# Minibinder design review: adenosylcobinamide kinase

The target is bacterial adenosylcobinamide kinase.

Target sequence: MKLIIGGAYNGKLNYVKETLRVVDEDICYIQDTLDLSKSVLYGIHHFIYHNALNGISSLPFFEEHLDDLKTKVIVCDEISSGIVPLKKEERFYREEVGRILQFLSRESNSIIRIFCGIEVVLKDE

Starting binder sequence: SMSIQEKADMFMDYLRENFDTEDPEVKEGLAMIQDVHDGLASDDDVEFFDFAFDAMRADIASENQ

Predicted structure:
């Protein structure tokens, strides 16, 4: 499993398309739900946010589907931790992103952070 | 033998010279690197900075072609 993280900047998508040479057909552009038939899951934080607004934890989904996810490229925005406390749903969302990224980081053999357009390799097994 | 302050200064100069400083992500990156320079960054951010500085140097090396 390859995990790609970074800010909201489009550098992550450019990395997937240009460096990993993935075509649009193989990318799930996540809005609310996941298509596990795709090799790239782009924007899992949108899935987490959708569930958080409905009071639903997303961590069990990633735990239950780990075998399917192990062959994929997972792309997630980093959520800033320095923001003043917000509504409970938004705090839940941030906590969920943090827990899920910790889980995925442990299960990934490759982790890349896109930082200001720079590819920073954090793990490469 | 560069100090962390010297590395942070070099990295901030590189970002200002090569990236759009009006990009919110670049502004946020510069702010984090400034905190590293000033000794205000978390241990995790200092560790990430070491990885990021090495990545910057590798990008510079590849651009010499």
């Amino acid at each position: 499993m390859k995990l790609i993280i970074g800010g909201a900047y489009n550098g992550k998508l450019n990395y997937v398309k240009e460096t990993l040479r993935v075509v649009d057909e193989d990318i799930c552009y996540i809005q609310d739900t996941l298509d596990l038939s795709k090799s790239v899951l782009y924007g899992i934080h949108h899935f987490i946010y959708h569930n958080a607004l409905n009071g639903i934890s997303s961590l069990p989904f990633f735990e239950e589907h780990l075998d399917d996810l192990k062959t994929k490229v997972i792309v997630c925005d980093e959520i800033s931790s320095g923001i003043v406390p917000l509504k409970k749903e938004e705090r839940f969302y941030r906590e969920e992103v943090g827990r899920i990224l910790q889980f995925l980081s442990r299960e990934s053999n490759s982790i890349i952070r896109i930082f200001c357009g720079i590819e920073v390799v954090l793990k490469d097994e | 033998s560069m100090s962390i302050q010297e590395k942070a200064d070099m990295f901030m100069d590189y970002l200002r010279e090569n990236f759009d400083t009006e990009d919110p992500e670049v502004k946020e990156g510069l702010a984090m690197i400034q905190d590293v320079h000033d000794g205000l960054a978390s241990d995790d951010d200092v560790e990430f900075f070491d990885f990021a500085f090495d990545a910057m140097r590798a990008d510079i090396a590849s651009e010499n072609q």

All structures and outcomes here are computed predictions, not laboratory measurements.

## 1. V26D/E28N

With V26D/E28N, predicted binding suffers badly, and the starting design remains the baseline. On binder helix 2, V26 grazes target C116, while E28 has no consistent partner. The candidate cannot be placed reliably on the target. Partly burying a charge at position 26 may be costly, but the two changes are not separated.

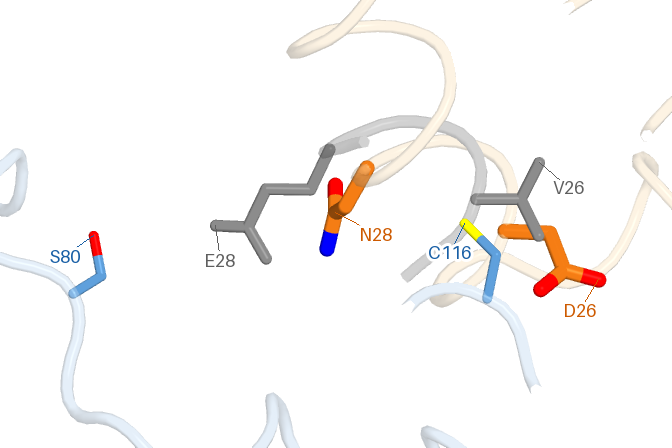
V26D/E28N near target S80 and C116, with old side chains in gray, new ones in orange and target residues in blue. The close-ups each come from a single predicted structure, whose polar contacts are dashed; a bond that most other predictions lack is treated as absent in the text.

## 2. F51S/A52E

As a variant of the baseline, F51S/A52E is predicted to be a much weaker binder. On binder helix 3, F51 rests against target L122 and A52 against target V120; after the changes, no dependable binding pose emerges. A hydroxyl and a carboxylate are probably poor partners for these nonpolar strand residues, though either change could dominate.

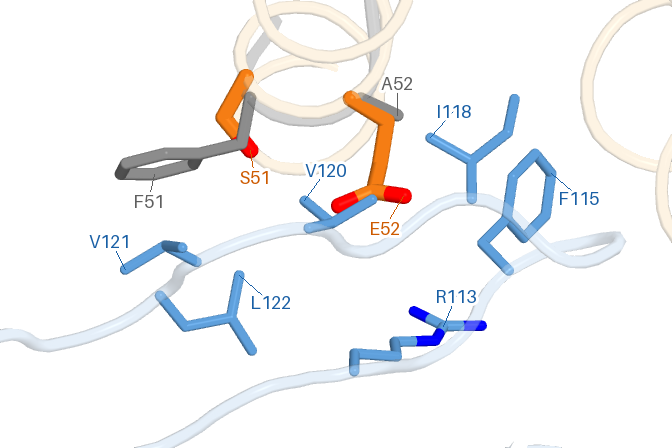
F51S/A52E laid onto the baseline pose, with target R113, F115, I118, V120, V121 and L122.

## 3. F19N

Predicted affinity for the F19N candidate goes up, making it the new baseline. In a binder loop, F19 packs against target C116, which N19 only brushes. The reduced contact does not explain the gain, although a small polar residue may suit this loop better than a bulky ring.

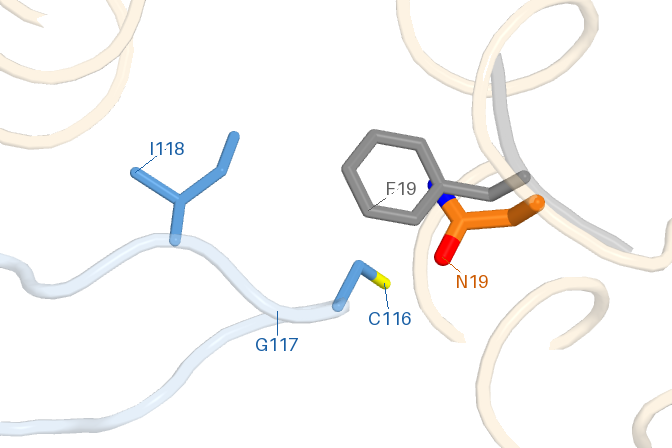
F19N beside target C116, G117 and I118.

## 4. E25D/D59K

Modelled binding under E25D/D59K is improved, and both changes join the baseline. Binder E25 lies against target loop residues G7 and Y9 and hydrogen bonds to the backbone of A8 and Y9. D25 extends the packing to N10 and bonds to the backbone of Y9 and N10. On helix 3, D59 skims target I118, and K59 skims G117 as well. The shorter carboxylate side chain may fit the loop better, but neither change is tested alone.

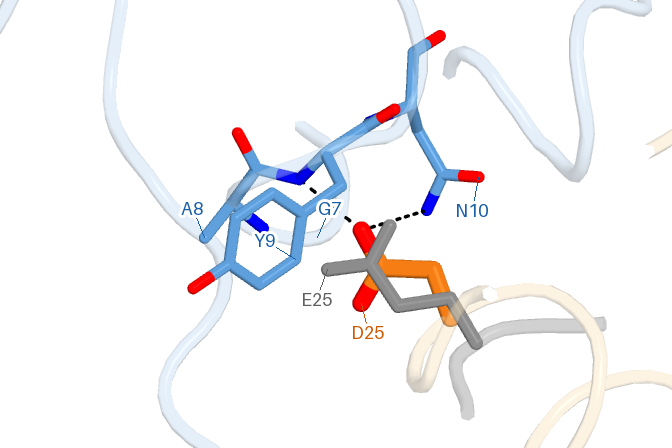
E25D with target G7, A8, Y9 and N10.

## 5. F51L

With F51L introduced, computed affinity rises, and the change is carried forward. In the current baseline, binder F51 makes only glancing contact with target V120 and V121. L51 keeps those contacts and lightly reaches L122. Leucine may settle more easily beside this strand while keeping the position nonpolar.

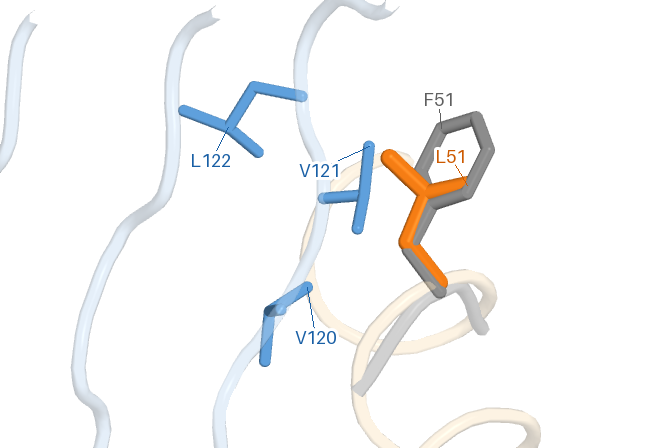
F51L alongside target V120, V121 and L122.

## 6. A52I

Compared with the baseline, A52I produces much looser predicted binding. Binder A52 sits against target V120, and I52 also reaches F115. Elsewhere, however, binder I33, F48 and M56 lose their packing against target F115, L122 and I118, respectively. The larger side chain appears to wedge the surfaces apart.

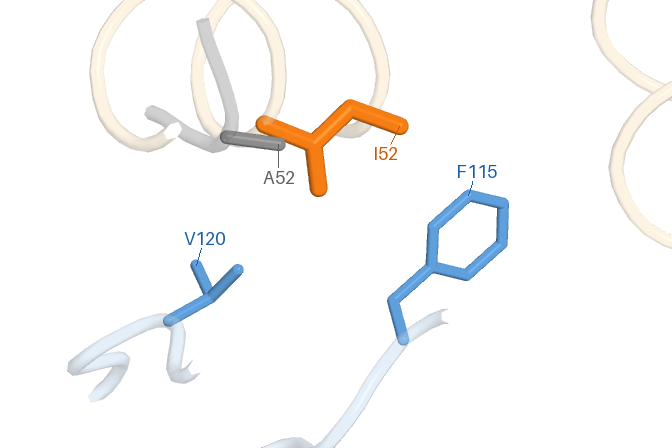
A52I facing target F115 and V120.

## 7. M56F

For M56F, predicted binding is essentially unaffected, so the baseline keeps methionine. M56 on binder helix 3 packs against target I118, whereas F56 only grazes it. Close packing here seems dispensable, at least when the replacement is hydrophobic.

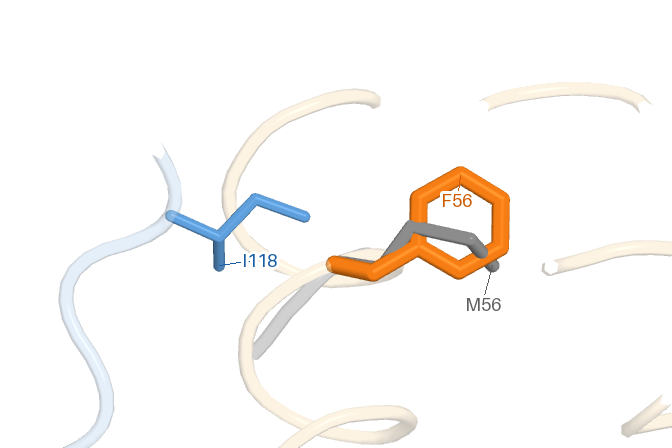
M56F next to target I118.

## 8. A52V

The A52V candidate is expected to be a far weaker binder than the baseline. Binder V52 retains alanine's contact with target V120 and adds F115 and I118. As with isoleucine, more contacts accompany a worse result, suggesting that even a small branched side chain crowds this site.

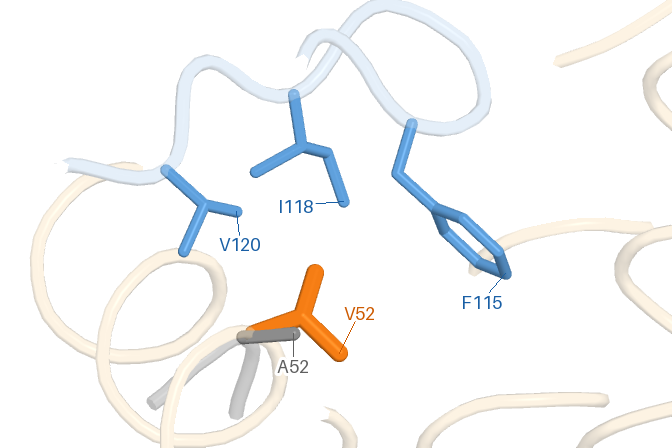
A52V among target F115, I118 and V120.

## 9. L40D

Predicted affinity for L40D stays about the same, and the change is not kept. Neither leucine nor aspartate in this binder loop makes lasting contact with the target, which probably explains why a new charge matters so little.

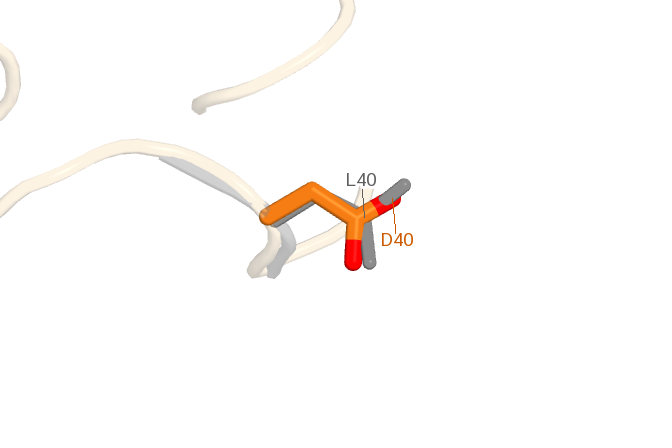
L40D, with no target residue close enough to be drawn.

## 10. F48M

Under F48M, modelled binding is severely impaired. F48 on binder helix 3 spans target R113, F115, V120 and L122. M48 retains only R113 and V120, and binder A52 also loses its packing against V120. Hydrophobicity alone seems insufficient: a slender, flexible chain does not cover the surface that the broad ring does.

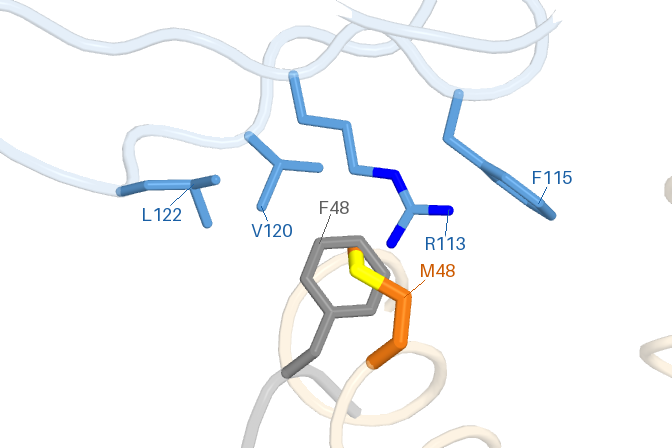
F48M with target R113, F115, V120 and L122.

## 11. A52W/K59H

With A52W/K59H in place, computed affinity falls sharply. Where binder A52 meets target V120, W52 also packs against F115, C116 and I118 and hydrogen bonds to the F115 backbone. Meanwhile, binder F11 and I33 lose their packing against F115, and H59 gives up lysine's light contact with target G117 and I118. Tryptophan plausibly displaces its neighbours, consistent with the other enlargements at position 52, although K59H may contribute.

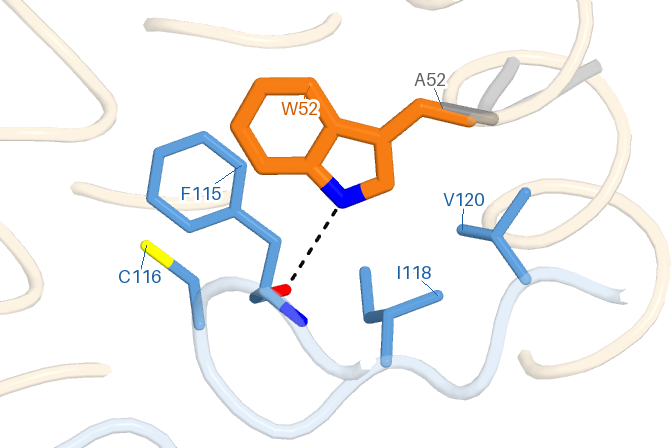
A52W against target F115, C116, I118 and V120.

## 12. F48A/K59N

Relative to the baseline, F48A/K59N gives far looser predicted binding. The changes remove the binder ring covering target R113, F115, V120 and L122, along with the lysine that skims G117 and I118. No reliable complex is obtained. Given the result for F48M, losing the ring is the likelier cause, but this pair does not isolate it.

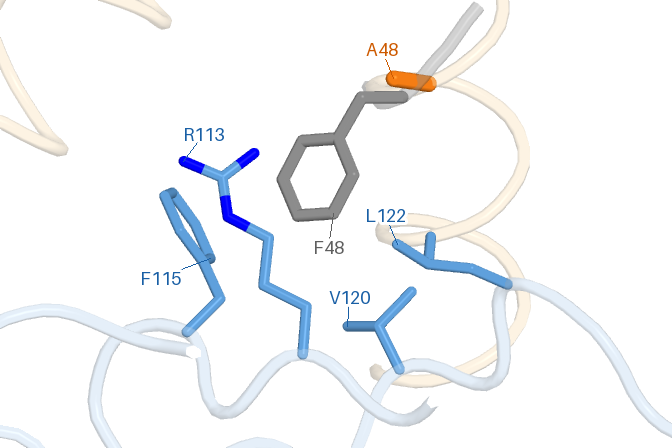
F48A laid onto the baseline pose, with target R113, F115, V120 and L122.

## 13. A55H

In the case of A55H, predicted binding is largely unaffected, and the baseline retains alanine. On binder helix 3, A55 contacts target V120; H55 adds packing against V121 and a hydrogen bond to its backbone. Binder L51 also settles against target V120 and L122. These additions bring no clear benefit, perhaps because removing water from histidine offsets them.

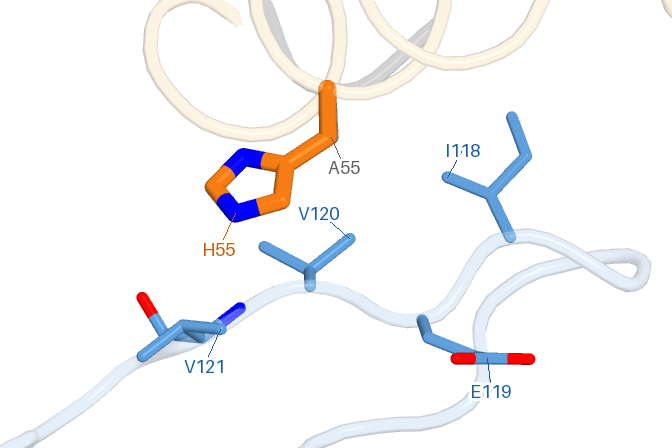
A55H beside target I118, E119, V120 and V121.

## 14. Y14Q/V26A

As a variant of the baseline, Y14Q/V26A is predicted to be a weaker binder. Y14 on binder helix 1 brushes target I118, and binder V26 brushes target C116; neither replacement keeps a steady contact. These residues may supply useful edge contacts or support the binder's own helices, and their individual effects are unresolved.

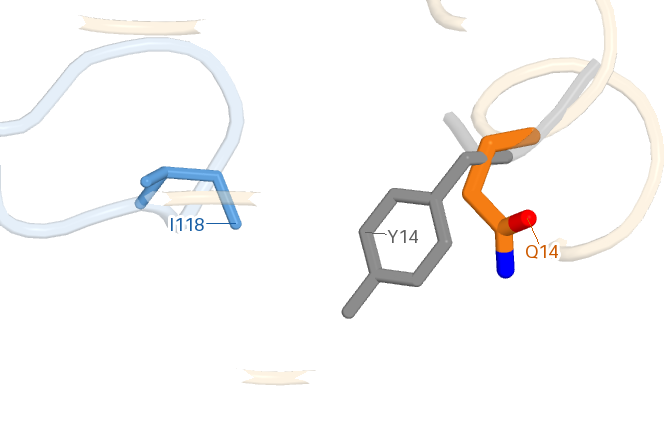
Y14Q near target I118.

## 15. L51I/A52I

Predicted affinity for L51I/A52I goes down steeply. Binder L51 lightly touches target V120, V121 and L122, while I51 reaches only V120. I52 again adds target F115 to its V120 contact, and again binder I33 and F48 lose their packing against F115 and L122, respectively. A52I alone causes a large loss, and L51I does not rescue it.

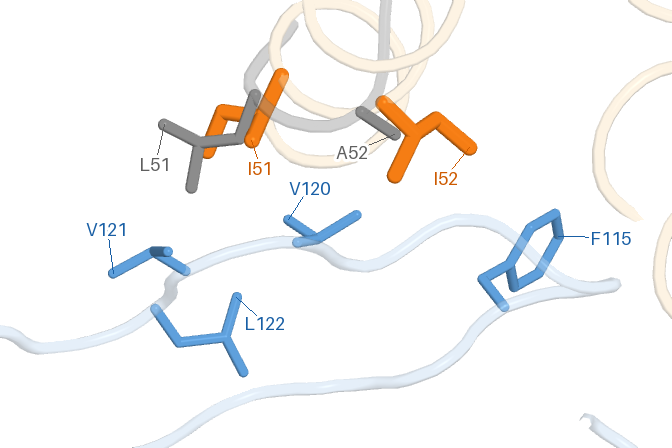
L51I/A52I with target F115, V120, V121 and L122.

## 16. L51F/A55L

Computed binding under L51F/A55L is greatly impaired. In the baseline, binder L51 skirts target V120, V121 and L122, and A55 rests on V120; the candidate has no trustworthy pose. L51F reverses an earlier gain, and branched L55 may fit poorly beside it. Since histidine is tolerated at 55, size alone at that position is an unlikely explanation.

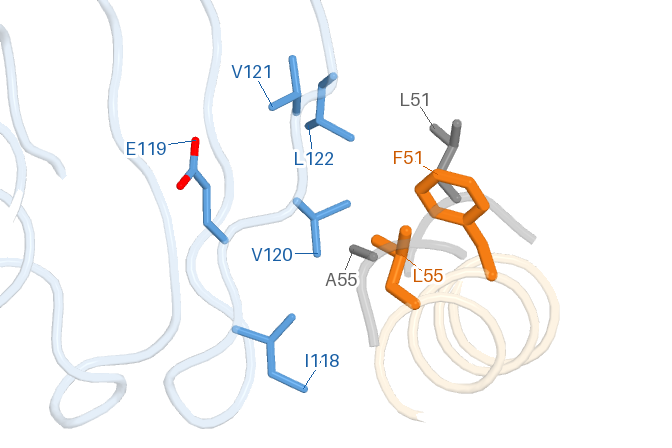
L51F/A55L alongside target I118, E119, V120, V121 and L122.

## 17. D25E/F48S

With D25E/F48S introduced, expected affinity falls dramatically. In the baseline, binder D25 packs against target G7, Y9 and N10, with its backbone hydrogen bonds here modelled to A8 and Y9, while F48 covers target R113, F115, V120 and L122. The candidate cannot be positioned with confidence. Loss of the ring fits the other results at 48, though the longer side chain at 25 may add to the penalty.

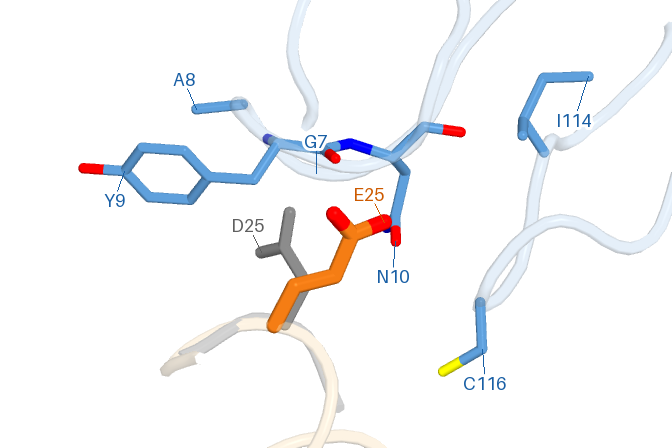
D25E laid onto the baseline pose, with target G7, A8, Y9, N10, I114 and C116.

## What the predictions favor

The best design is candidate 5, which carries F19N/E25D/F51L/D59K. It has a confidently modelled interface and is predicted to bind far better than the start.

Final binder sequence: SMSIQEKADMFMDYLRENNDTEDPDVKEGLAMIQDVHDGLASDDDVEFFDLAFDAMRAKIASENQ

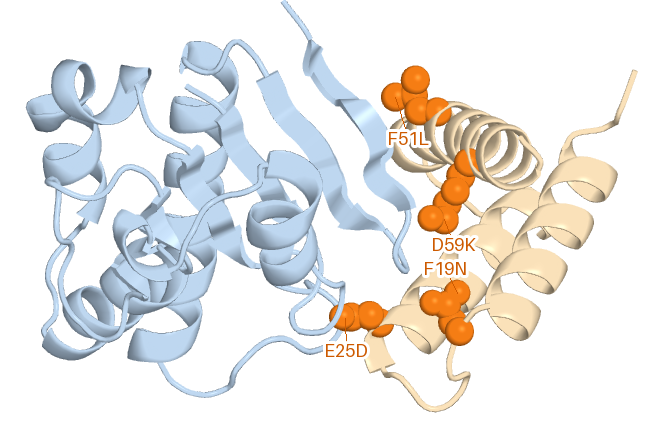
The final complex, with the target in pale blue, the binder in pale orange and side chains that differ from the start as orange spheres.

The predictions favor a closely fitted nonpolar face over the target's strands and connecting loop from R113 to L122. Binder F11, L15, M32, I33 and F48 gather around target F115, while binder F11 and M56 meet I118, and A52 and A55 meet V120. The clearest preferences are phenylalanine at binder position 48 and alanine at 52, where every candidate with a replacement fares much worse. Leucine is favored over phenylalanine at 51, and asparagine over phenylalanine at 19.

At the target's G7 to N10 loop, binder P24 rests on Y9 and D25 hydrogen bonds to the backbone. Aspartate at 25 is favored together with lysine at 59, although their separate contributions are unknown. The binder has some freedom at 40, 55 and 56, which accept aspartate, histidine and phenylalanine, respectively, without predicted gain.

The models argue against enlarging binder residue 52 or removing the ring at 48 and, on the weaker evidence of paired changes, against making 51 and 52 polar or giving up Y14 and V26. Extra contacts at one position are a poor guide to predicted affinity, especially when they cost neighbouring residues their packing.